# Designing a helical binder for a SUF system regulator

A tryptophan, with its broad ring and hydrogen-bonding nitrogen, is the landmark of this site on the SUF system Fe-S cluster assembly regulator from unclassified Gammaproteobacteria. The starting design, an 84-residue minibinder, lays its first two helices against the target helix bearing that tryptophan and also reaches the target's N-terminus. All structures and binding effects here are computational predictions, with no experimental measurements behind them.

Target sequence: MLRISKLTDYATLIMSHLAADPERLESAAVIADALHLGLPTVSKLLKLLADAGLVTSARGSDGGYRLARSPAQITLSDVIAAIDGDLALTICCEGDKLCSLNMTCTIQDNWKVINHMVQDLLAQFTVKDMTSPLRSKSWLYGK

Starting binder: GEDERNAEIQEKFDEAIELLAEMLDVIKEYKMFDMDYIRSVVDLASDISEHMKAWAEGELEESDLDDLIERMRERLEEMEEDAQ

Predicted structure:
């Protein structure tokens, strides 16, 4: 069952921040300060994102992190998988208790519809979409 | 009978799925790409799945499903208001 964790929220903020200047390398400390997040948390998330191939890192005094590819090519599904894994996106049909019941076809059809809708949303929503100044910012009040 | 009751319960799940689809449509049409809306859809999809599992196990309380549907209606209205 999919539940998006608070760590994934922070990861989307990191990715959105990096998307504002995709070519620039920024240190974990600079990113943490800009987002008002703890450095240990940001360092942990950047490592997970790098391990998943969503950011690249460079060592040294001028080192830092940047997006591994265009913000338009990184989906929310990619970010969730890097932080929370894919458990909730998987249809649990074969060997599942649900598949063995008298209502198996009806429940499988419902599950397929729900899973498709969720996967479609997560695959279409990109890091570029997160940086848009569109309606997603209307509840911040003021501007 | 039991078949008739299951058909009525399936109709409630059909409504819940339609509400979820409407939320997705609102998010996409108005480009409401915000984690609050995305989380709502994912969490509500998970809640539907939990009730389907309970139904398959003979443990579904219809009032719990009715409560879920009402919460979904309220959330959709909020999202539609925010989209204005």
């Amino acid at each position: 069952m999919l539940r998006i964790s608070k760590l994934t929220d922070y990861a989307t903020l990191i990715m959105s921040h990096l998307a504002a200047d995709p070519e620039r390398l920024e240190s974990a400390a600079v990113i943490a300060d800009a987002l008002h997040l703890g450095l240990p948390t940001v360092s942990k998330l950047l490592k997970l994102l790098a391990d998943a191939g969503l950011v690249t890192s460079a060592r040294g005094s001028d080192g830092g992190y940047r997006l591994a590819r265009s913000p338009a090519q990184i989906t929310l599904s990619d970010v969730i998988a890097a932080i929370d894994g894919d458990l909730a996106l998987t249809i649990c049909c074969e060997g599942d208790k649900l598949c063995s019941l008298n209502m198996t076809c009806t429940i499988q059809d419902n599950w397929k519809v729900i899973n498709h809708m969720v996967q479609d949303l997560l695959a279409q929503f990109t890091v570029k979409d997160m940086t848009s100044p569109l309606r997603s910012k209307s509840w911040l009040y003021g501007k | 009978g039991e078949d008739e009751r299951n058909a009525e319960i399936q109709e409630k799940f059909d409504e819940a799925i339609e509400l979820l689809a409407e939320m997705l449509d609102v998010i996409k049409e108005y480009k409401m790409f915000d984690m609050d809306y995305i989380r709502s859809v994912v969490d509500l999809a998970s809640d539907i799945s939990e009730h389907m599992k309970a139904w398959a196990e003979g443990e579904l309380e219809e009032s719990d499903l009715d409560d879920l549907i009402e919460r979904m209606r309220e959330r959709l209205e909020e999202m539609e208001e925010d989209a204005q």

Every substitution is in the binder. Each mutant is built on and compared with the current lead, the best design so far, which at first is the starting design.

## Mutant 1

I17K, I27N, I38F and S49D come together. On the target, Ile17 meets Asn110 and Ile114, Ile27 grazes Leu121, Ile38 rests against Leu76, Leu121 and Phe125, and Ser49 touches the landmark, Trp111. The predicted outcome of changing these binder residues is a loss of engagement, so the starting design stays.

Lys17 adds a hydrogen bond to target Asn110, Asn27 lies against Leu121 and Phe38 keeps the same partners, while Asp49 leaves Trp111 for target Leu89 and Thr90. Burying polar groups against greasy surface may be costly, though no substitution is isolated.

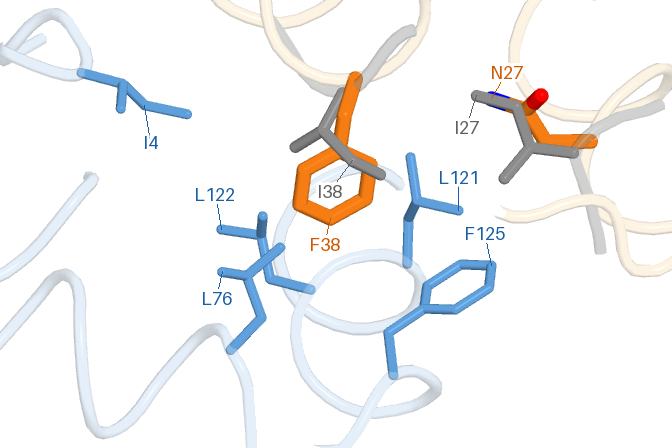
I38F and I27N, with old side chains gray, new ones orange, and target residues including Leu76, Leu121 and Phe125 blue. Here and below, any dashes link polar atoms that lie close in one sampled model; the discussion ignores those that don't recur across predictions.

## Mutant 2

Next come K31R, S46N, S49V and K53E. Neither lysine has a steady partner. Binder Ser46 touches target Met1 and hydrogen-bonds to the Leu2 backbone, and Ser49 meets target Trp111. Compared with the current lead, the set produces tighter predicted binding and is carried forward.

Asn46 and Val49 preserve those contacts, Arg31 forms a salt bridge with target Asp129, and Glu53 reaches target Cys92. The added contacts and a greasier neighbour for the tryptophan could each contribute.

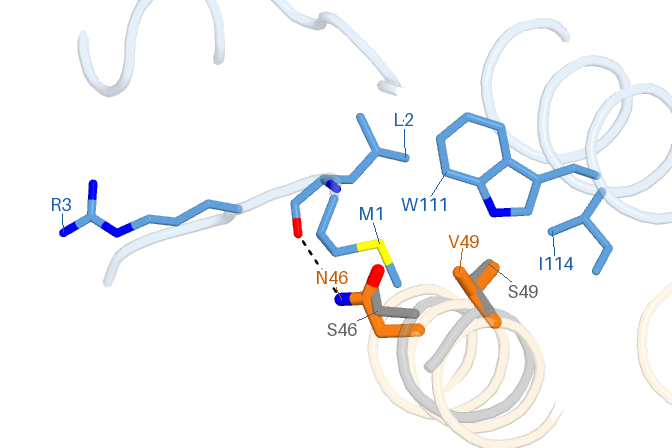
S46N and S49V with target Met1, Leu2 and Trp111.

## Mutant 3

D82A removes a charge from the binder's third helix, where Asp82 has no lasting target contact. Grafting it onto the current lead leaves the predicted grip unchanged, and it is not kept.

Ala82 rests against target Trp139, but this small peripheral contact apparently adds little.

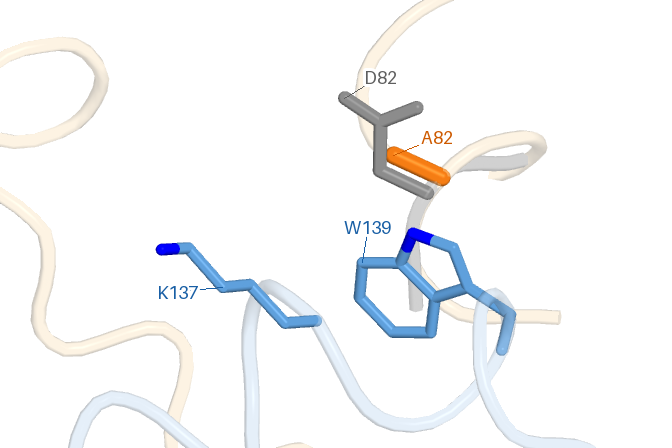
D82A with target Lys137 and Trp139.

## Mutant 4

L24A shortens a first-helix leucine that lies against target Met117 and Leu121. Set against the current lead, this mutant is predicted to bind tighter, and it takes over.

Ala24 only brushes those residues, while binder Val41 regains a contact with target Leu121. Leucine may crowd this spot, with alanine letting the helices settle together. More hydrophobic bulk helps only where there is room for it.

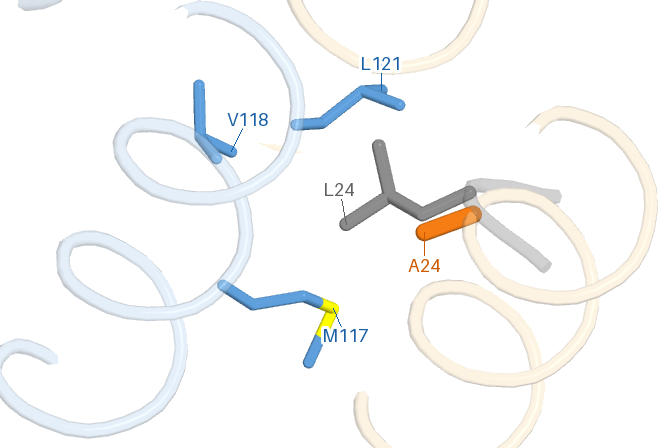
L24A with target Met117, Val118 and Leu121.

## Mutant 5

D82E lengthens binder Asp82, which now skims target Trp139. Predicted binding is flat against the current lead, so aspartate stays.

Glu82 makes the same faint contact, suggesting that extra reach finds nothing useful for this charge.

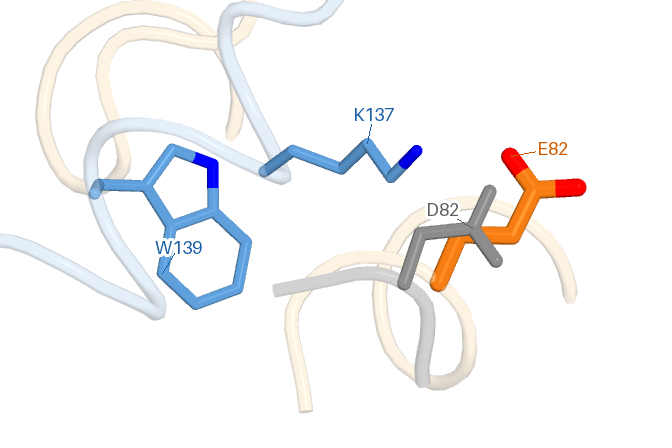
D82E beside target Lys137 and Trp139.

## Mutant 6

The binder is altered by Q10N, V41M, A45Y and M52E. Beforehand, Gln10 touches target Thr106 and hydrogen-bonds to Asn110, Val41 meets target Leu121, Ala45 grazes target Ile114 and Val118, and Met52 covers target Ile107, Asn110 and Trp111. The modelled grip is loosened, and the set is dropped.

The binder shifts position. Tyr45 reaches target Met1, Leu2 and Trp111 and hydrogen-bonds to Asn115. Glu52 hydrogen-bonds to Trp111 but loses methionine's other partners, Asn10 moves to target Ile107, and Met41 adds target Val118. The bulky tyrosine may wedge the helices apart, or the glutamate may be costly to bury.

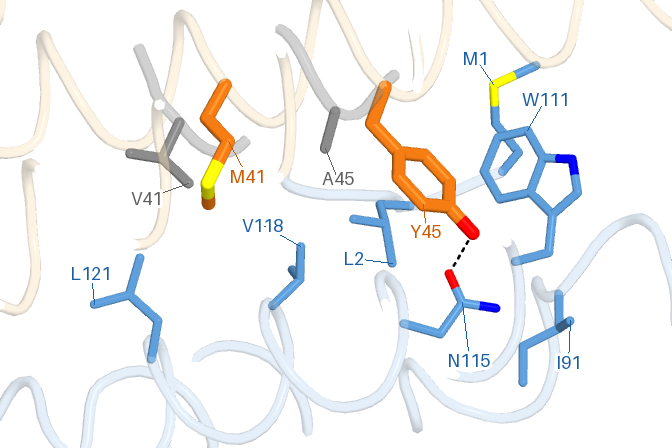
A45Y and V41M with target Trp111, Asn115, Val118 and Leu121.

## Mutant 7

K28E reverses a charge and V49T introduces a hydroxyl. Binder Lys28 forms a salt bridge with target Asp120 and lies along Leu121 and Gln124, while Val49 touches target Met1 and Trp111. The predicted outcome for engagement is no change, and neither is kept.

Glu28 trades the bridge for a hydrogen bond to Gln124, which may compensate. Thr49, shaped much like valine, still meets Trp111.

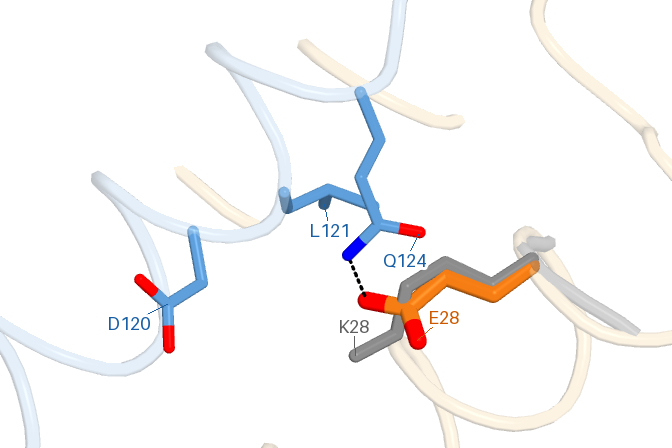
K28E with target Asp120, Leu121 and Gln124.

## Mutant 8

Y37F and V42L lie in the binder's second helix. Tyr37 has no steady partner, and Val42 sits against target Leu2 and Ile4. The pair produces predicted binding equivalent to that of the current lead, which stays.

Phe37 remains unengaged, and Leu42 adds target Val118. There seems to be room for leucine, without an evident reward.

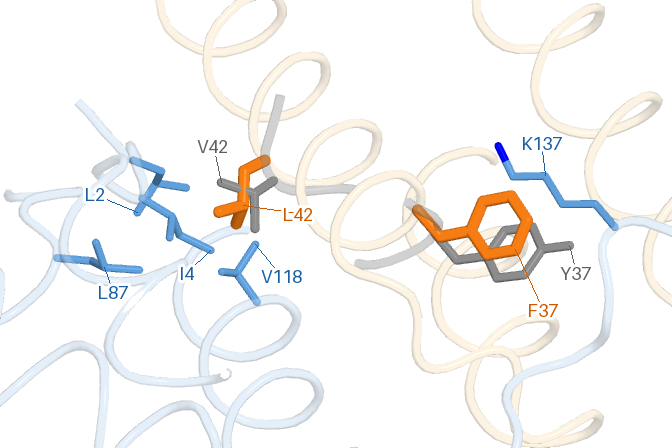
V42L and Y37F with target Leu2, Ile4 and Val118.

## Mutant 9

A21P replaces a first-helix alanine touching target Met117, and D82N neutralizes the aspartate skimming target Trp139. Grafting them onto the current lead loosens its predicted grip, so both are discarded.

Pro21 still meets Met117 and Asn82 has no stable contact, while binder Ile27 and Ile38 lose target Leu121. Proline is the likelier cause, since it lacks the backbone hydrogen-bond donor a helix needs, and the earlier changes at position 82 make little difference.

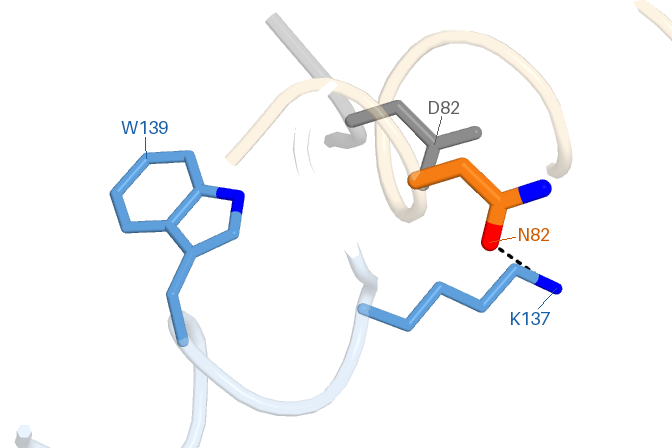
D82N with target Lys137 and Trp139.

## Mutant 10

A21P now accompanies K28Y, D34E and Q84F. Binder Ala21 touches target Met117, Lys28 engages target Asp120, Leu121 and Gln124, Asp34 grazes target Phe125, and Gln84 is free of the target. Versus the current lead, this mutant is predicted to bind far more weakly and is dropped.

Pro21 keeps Met117, but Tyr28 exchanges lysine's partners for Phe125. Glu34 is unengaged, and Phe84 only brushes target Arg135. Binder Ile27 and Ile38 again lose Leu121, so the other changes may compound a distortion from proline.

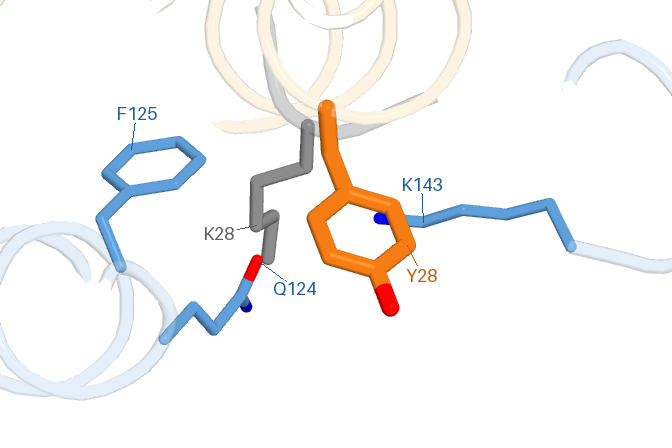
K28Y with target Gln124, Phe125 and Lys143, the old binder overlaid on the new pose.

## Mutant 11

I27V trims a side chain touching target Leu121, and D82I replaces the aspartate at the edge of target Trp139. Computed binding is level with the current lead, and neither is adopted.

Val27 retains Leu121, which probably suffices. Ile82 settles against Trp139, another nonpolar contact there without apparent benefit.

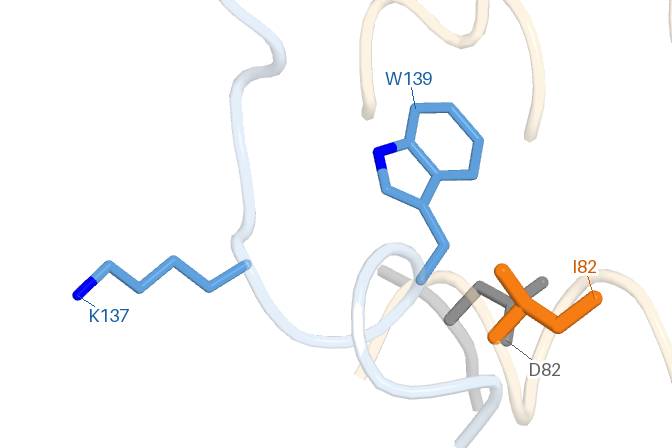
D82I with target Lys137 and Trp139.

## Mutant 12

The binder is altered by N6Y and D34Y, at positions that lightly touch target Met103 and Phe125, respectively. Its predicted grip is kept as it was, and the lead stands.

Tyr6 lies against Met103, and Tyr34 only skims target Phe125 and Leu140. Binder Gln10 loses its hydrogen bond to target Asn110, perhaps offsetting any gain.

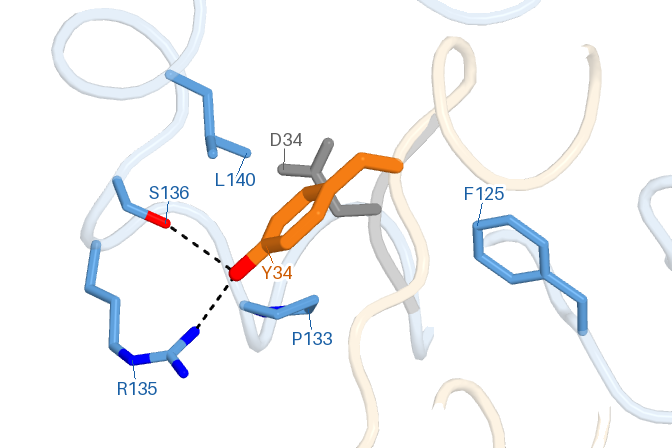
D34Y with target Phe125, Arg135 and Leu140.

## Mutant 13

I17W enlarges a residue resting on target Asn110 and Ile114, while I38G removes a side chain covering target Leu121 and Phe125. The predicted outcome for engagement is a large loss, and the pair is rejected.

Trp17 adds target Trp111, but the binder shifts, and its Gln10 and Ala21 lose contacts. Gly38 scarcely reaches Phe125. Glycine probably leaves a cavity and weakens the helix, while tryptophan may push the binder aside; their shares cannot be separated.

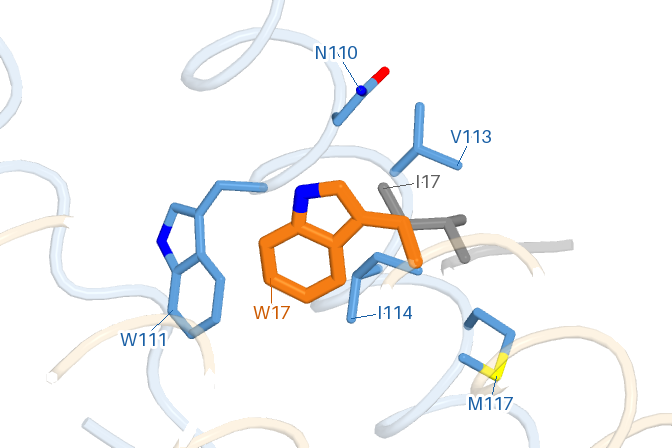
I17W with target Asn110, Trp111 and Ile114.

## Mutant 14

N6Y returns with M32S. Binder Asn6 grazes target Met103, and Met32, in the loop after the first helix, has no steady partner. The pair produces equivalent predicted binding and is not carried forward.

Tyr6 brushes target Thr106, and Ser32 brushes target Phe125 and Arg135. The binder loses its Gln10 hydrogen bond and Arg31 salt bridge, but its Phe33 gains target Leu76 and Met130, possibly balancing the losses.

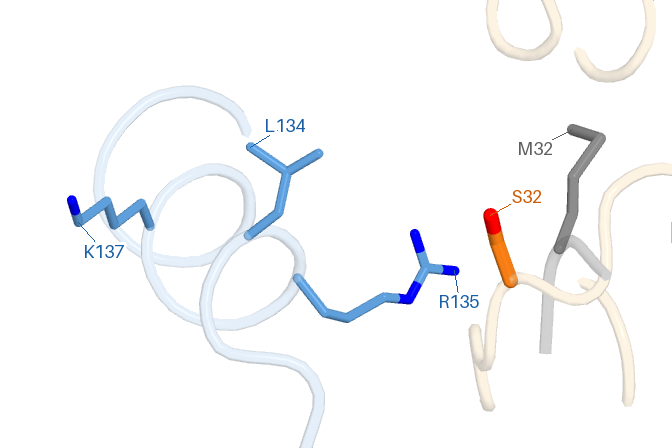
M32S with target Leu134, Arg135 and Lys137.

## Mutant 15

I27L reshapes a side chain touching target Leu121, and M32I replaces the unengaged loop methionine. Grafting them onto the current lead improves its predicted grip, and both are kept.

Leu27 spans target Leu121 and Phe125, while Ile32 lightly touches target Phe125 and Leu134. Binder Arg31 gains a hydrogen bond to the target's Gln124 backbone and Phe33 gains target Thr12 and Leu76, although binder Ile38 loses Leu121. Together, the substitutions may seat the loop more snugly.

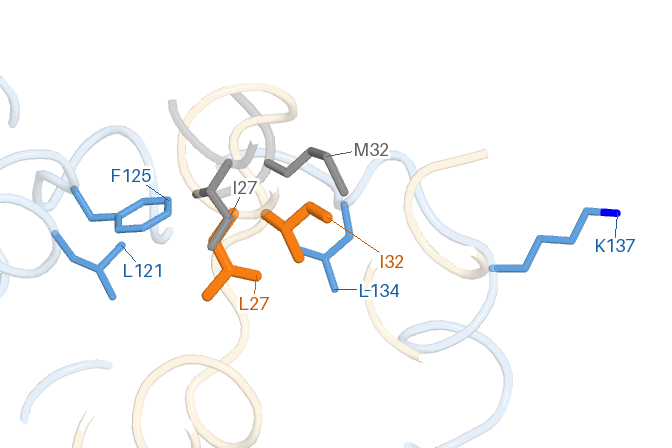
I27L and M32I with target Leu121, Phe125 and Leu134.

## Mutant 16

I48M and W55F change the second helix, where Ile48 meets target Ile114 and Trp55 covers target Met103 and Ile107. Mutant and current lead are predicted to bind about the same, so the lead stays.

Met48 keeps Ile114, whereas Phe55 makes no lasting contact. Gains between binder Ala24 and target Met117, and binder Val49 and target Trp111, may compensate.

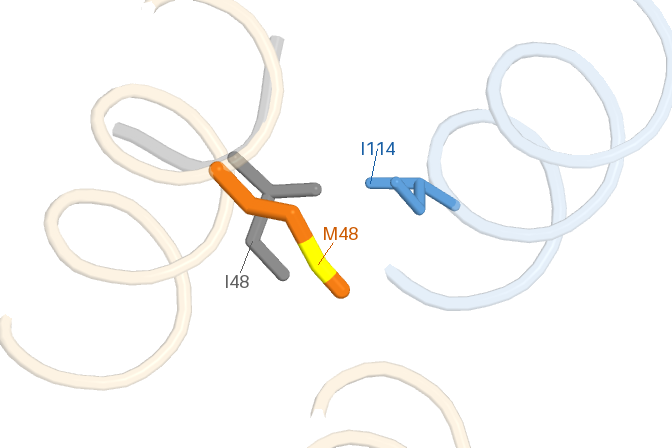
I48M with target Ile114.

## Mutant 17

M35K puts a positive charge early in the second helix, where methionine lies against target Asp9 and Leu76. Predicted binding is down against the current lead, and methionine stays.

Lys35 only grazes Asp9, forms no salt bridge and loses Leu76. Binder Gln10 and Arg31 also lose hydrogen bonds, and Phe33 leaves target Thr12. Despite the nearby acid, this spot appears to favor nonpolar packing.

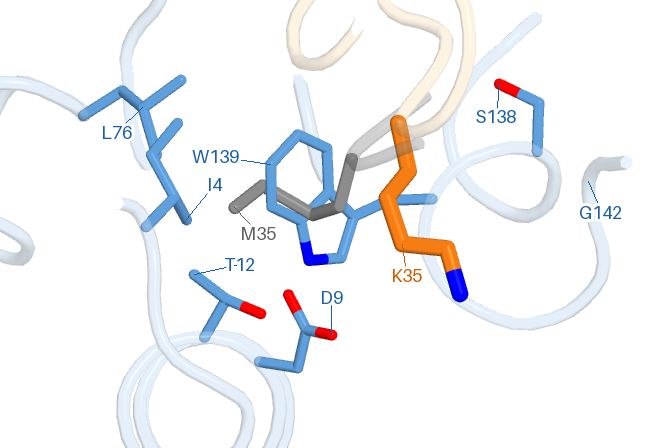
M35K with target Asp9, Thr12 and Leu76.

## Mutant 18

The binder is altered by E8R and D36N. Its Glu8 has no steady partner, and its Asp36 sits near the like charge of target Asp9. The predicted grip holds unchanged, and neither is kept.

Neither new residue engages the target. The repulsion removed may be weak, as is common between charges exposed to water.

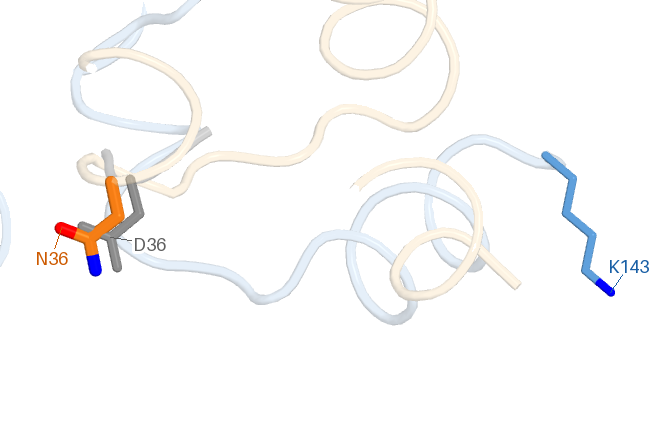
D36N with target Lys143.

## What the predictions favor

The best design is mutant 15, which carries L24A, I27L, K31R, M32I, S46N, S49V and K53E. It is predicted to bind far better than the start, with a confidently modelled interface.

Final binder: GEDERNAEIQEKFDEAIELLAEMADVLKEYRIFDMDYIRSVVDLANDIVEHMEAWAEGELEESDLDDLIERMRERLEEMEEDAQ

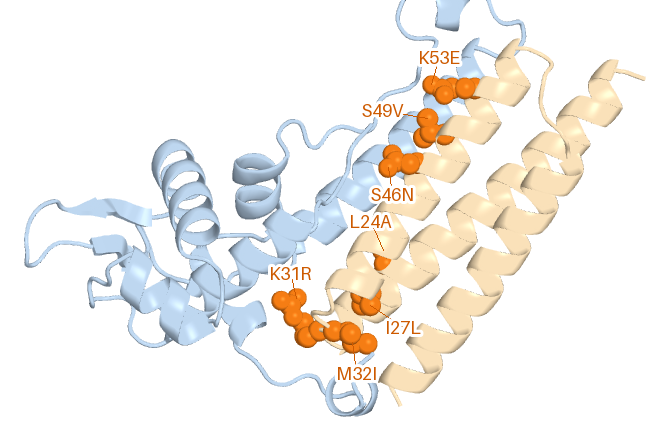
The final complex, with the target pale blue, the binder pale orange, and side chains that differ from the start as orange spheres.

The predictions favor a well-fitted nonpolar face along target Ile114, Met117, Leu121 and Phe125. The binder supplies aliphatic side chains at 17, 20, 27, 38, 41 and 48, with small alanines at 21 and 24. Its Phe33 and Met35 cover target Leu76, its Val42 meets the target's N-terminal segment, and its Met52 lies against Trp111. The clearest preferences, each isolated by a single substitution, are alanine over leucine at 24 and methionine over lysine at 35.

Around this face, binder Lys28, Arg31 and Arg39 pair with target Asp120, Asp129 and Asp9, while binder Asn46 and Glu53 hydrogen-bond to the target backbone. The bridges from 28 and 31 can each be lost without net predicted cost when other contacts form.

The predictions argue against lysine at 35. With less certainty, because these come in combinations, they also disfavor proline at 21, glycine at 38, large aromatics at 17 or 45, and charges at 17, 49 or 52. Extra contacts from peripheral positions 6 and 82 bring no evident gain, so the priority is intact helices with nonpolar side chains sized to fit the central face.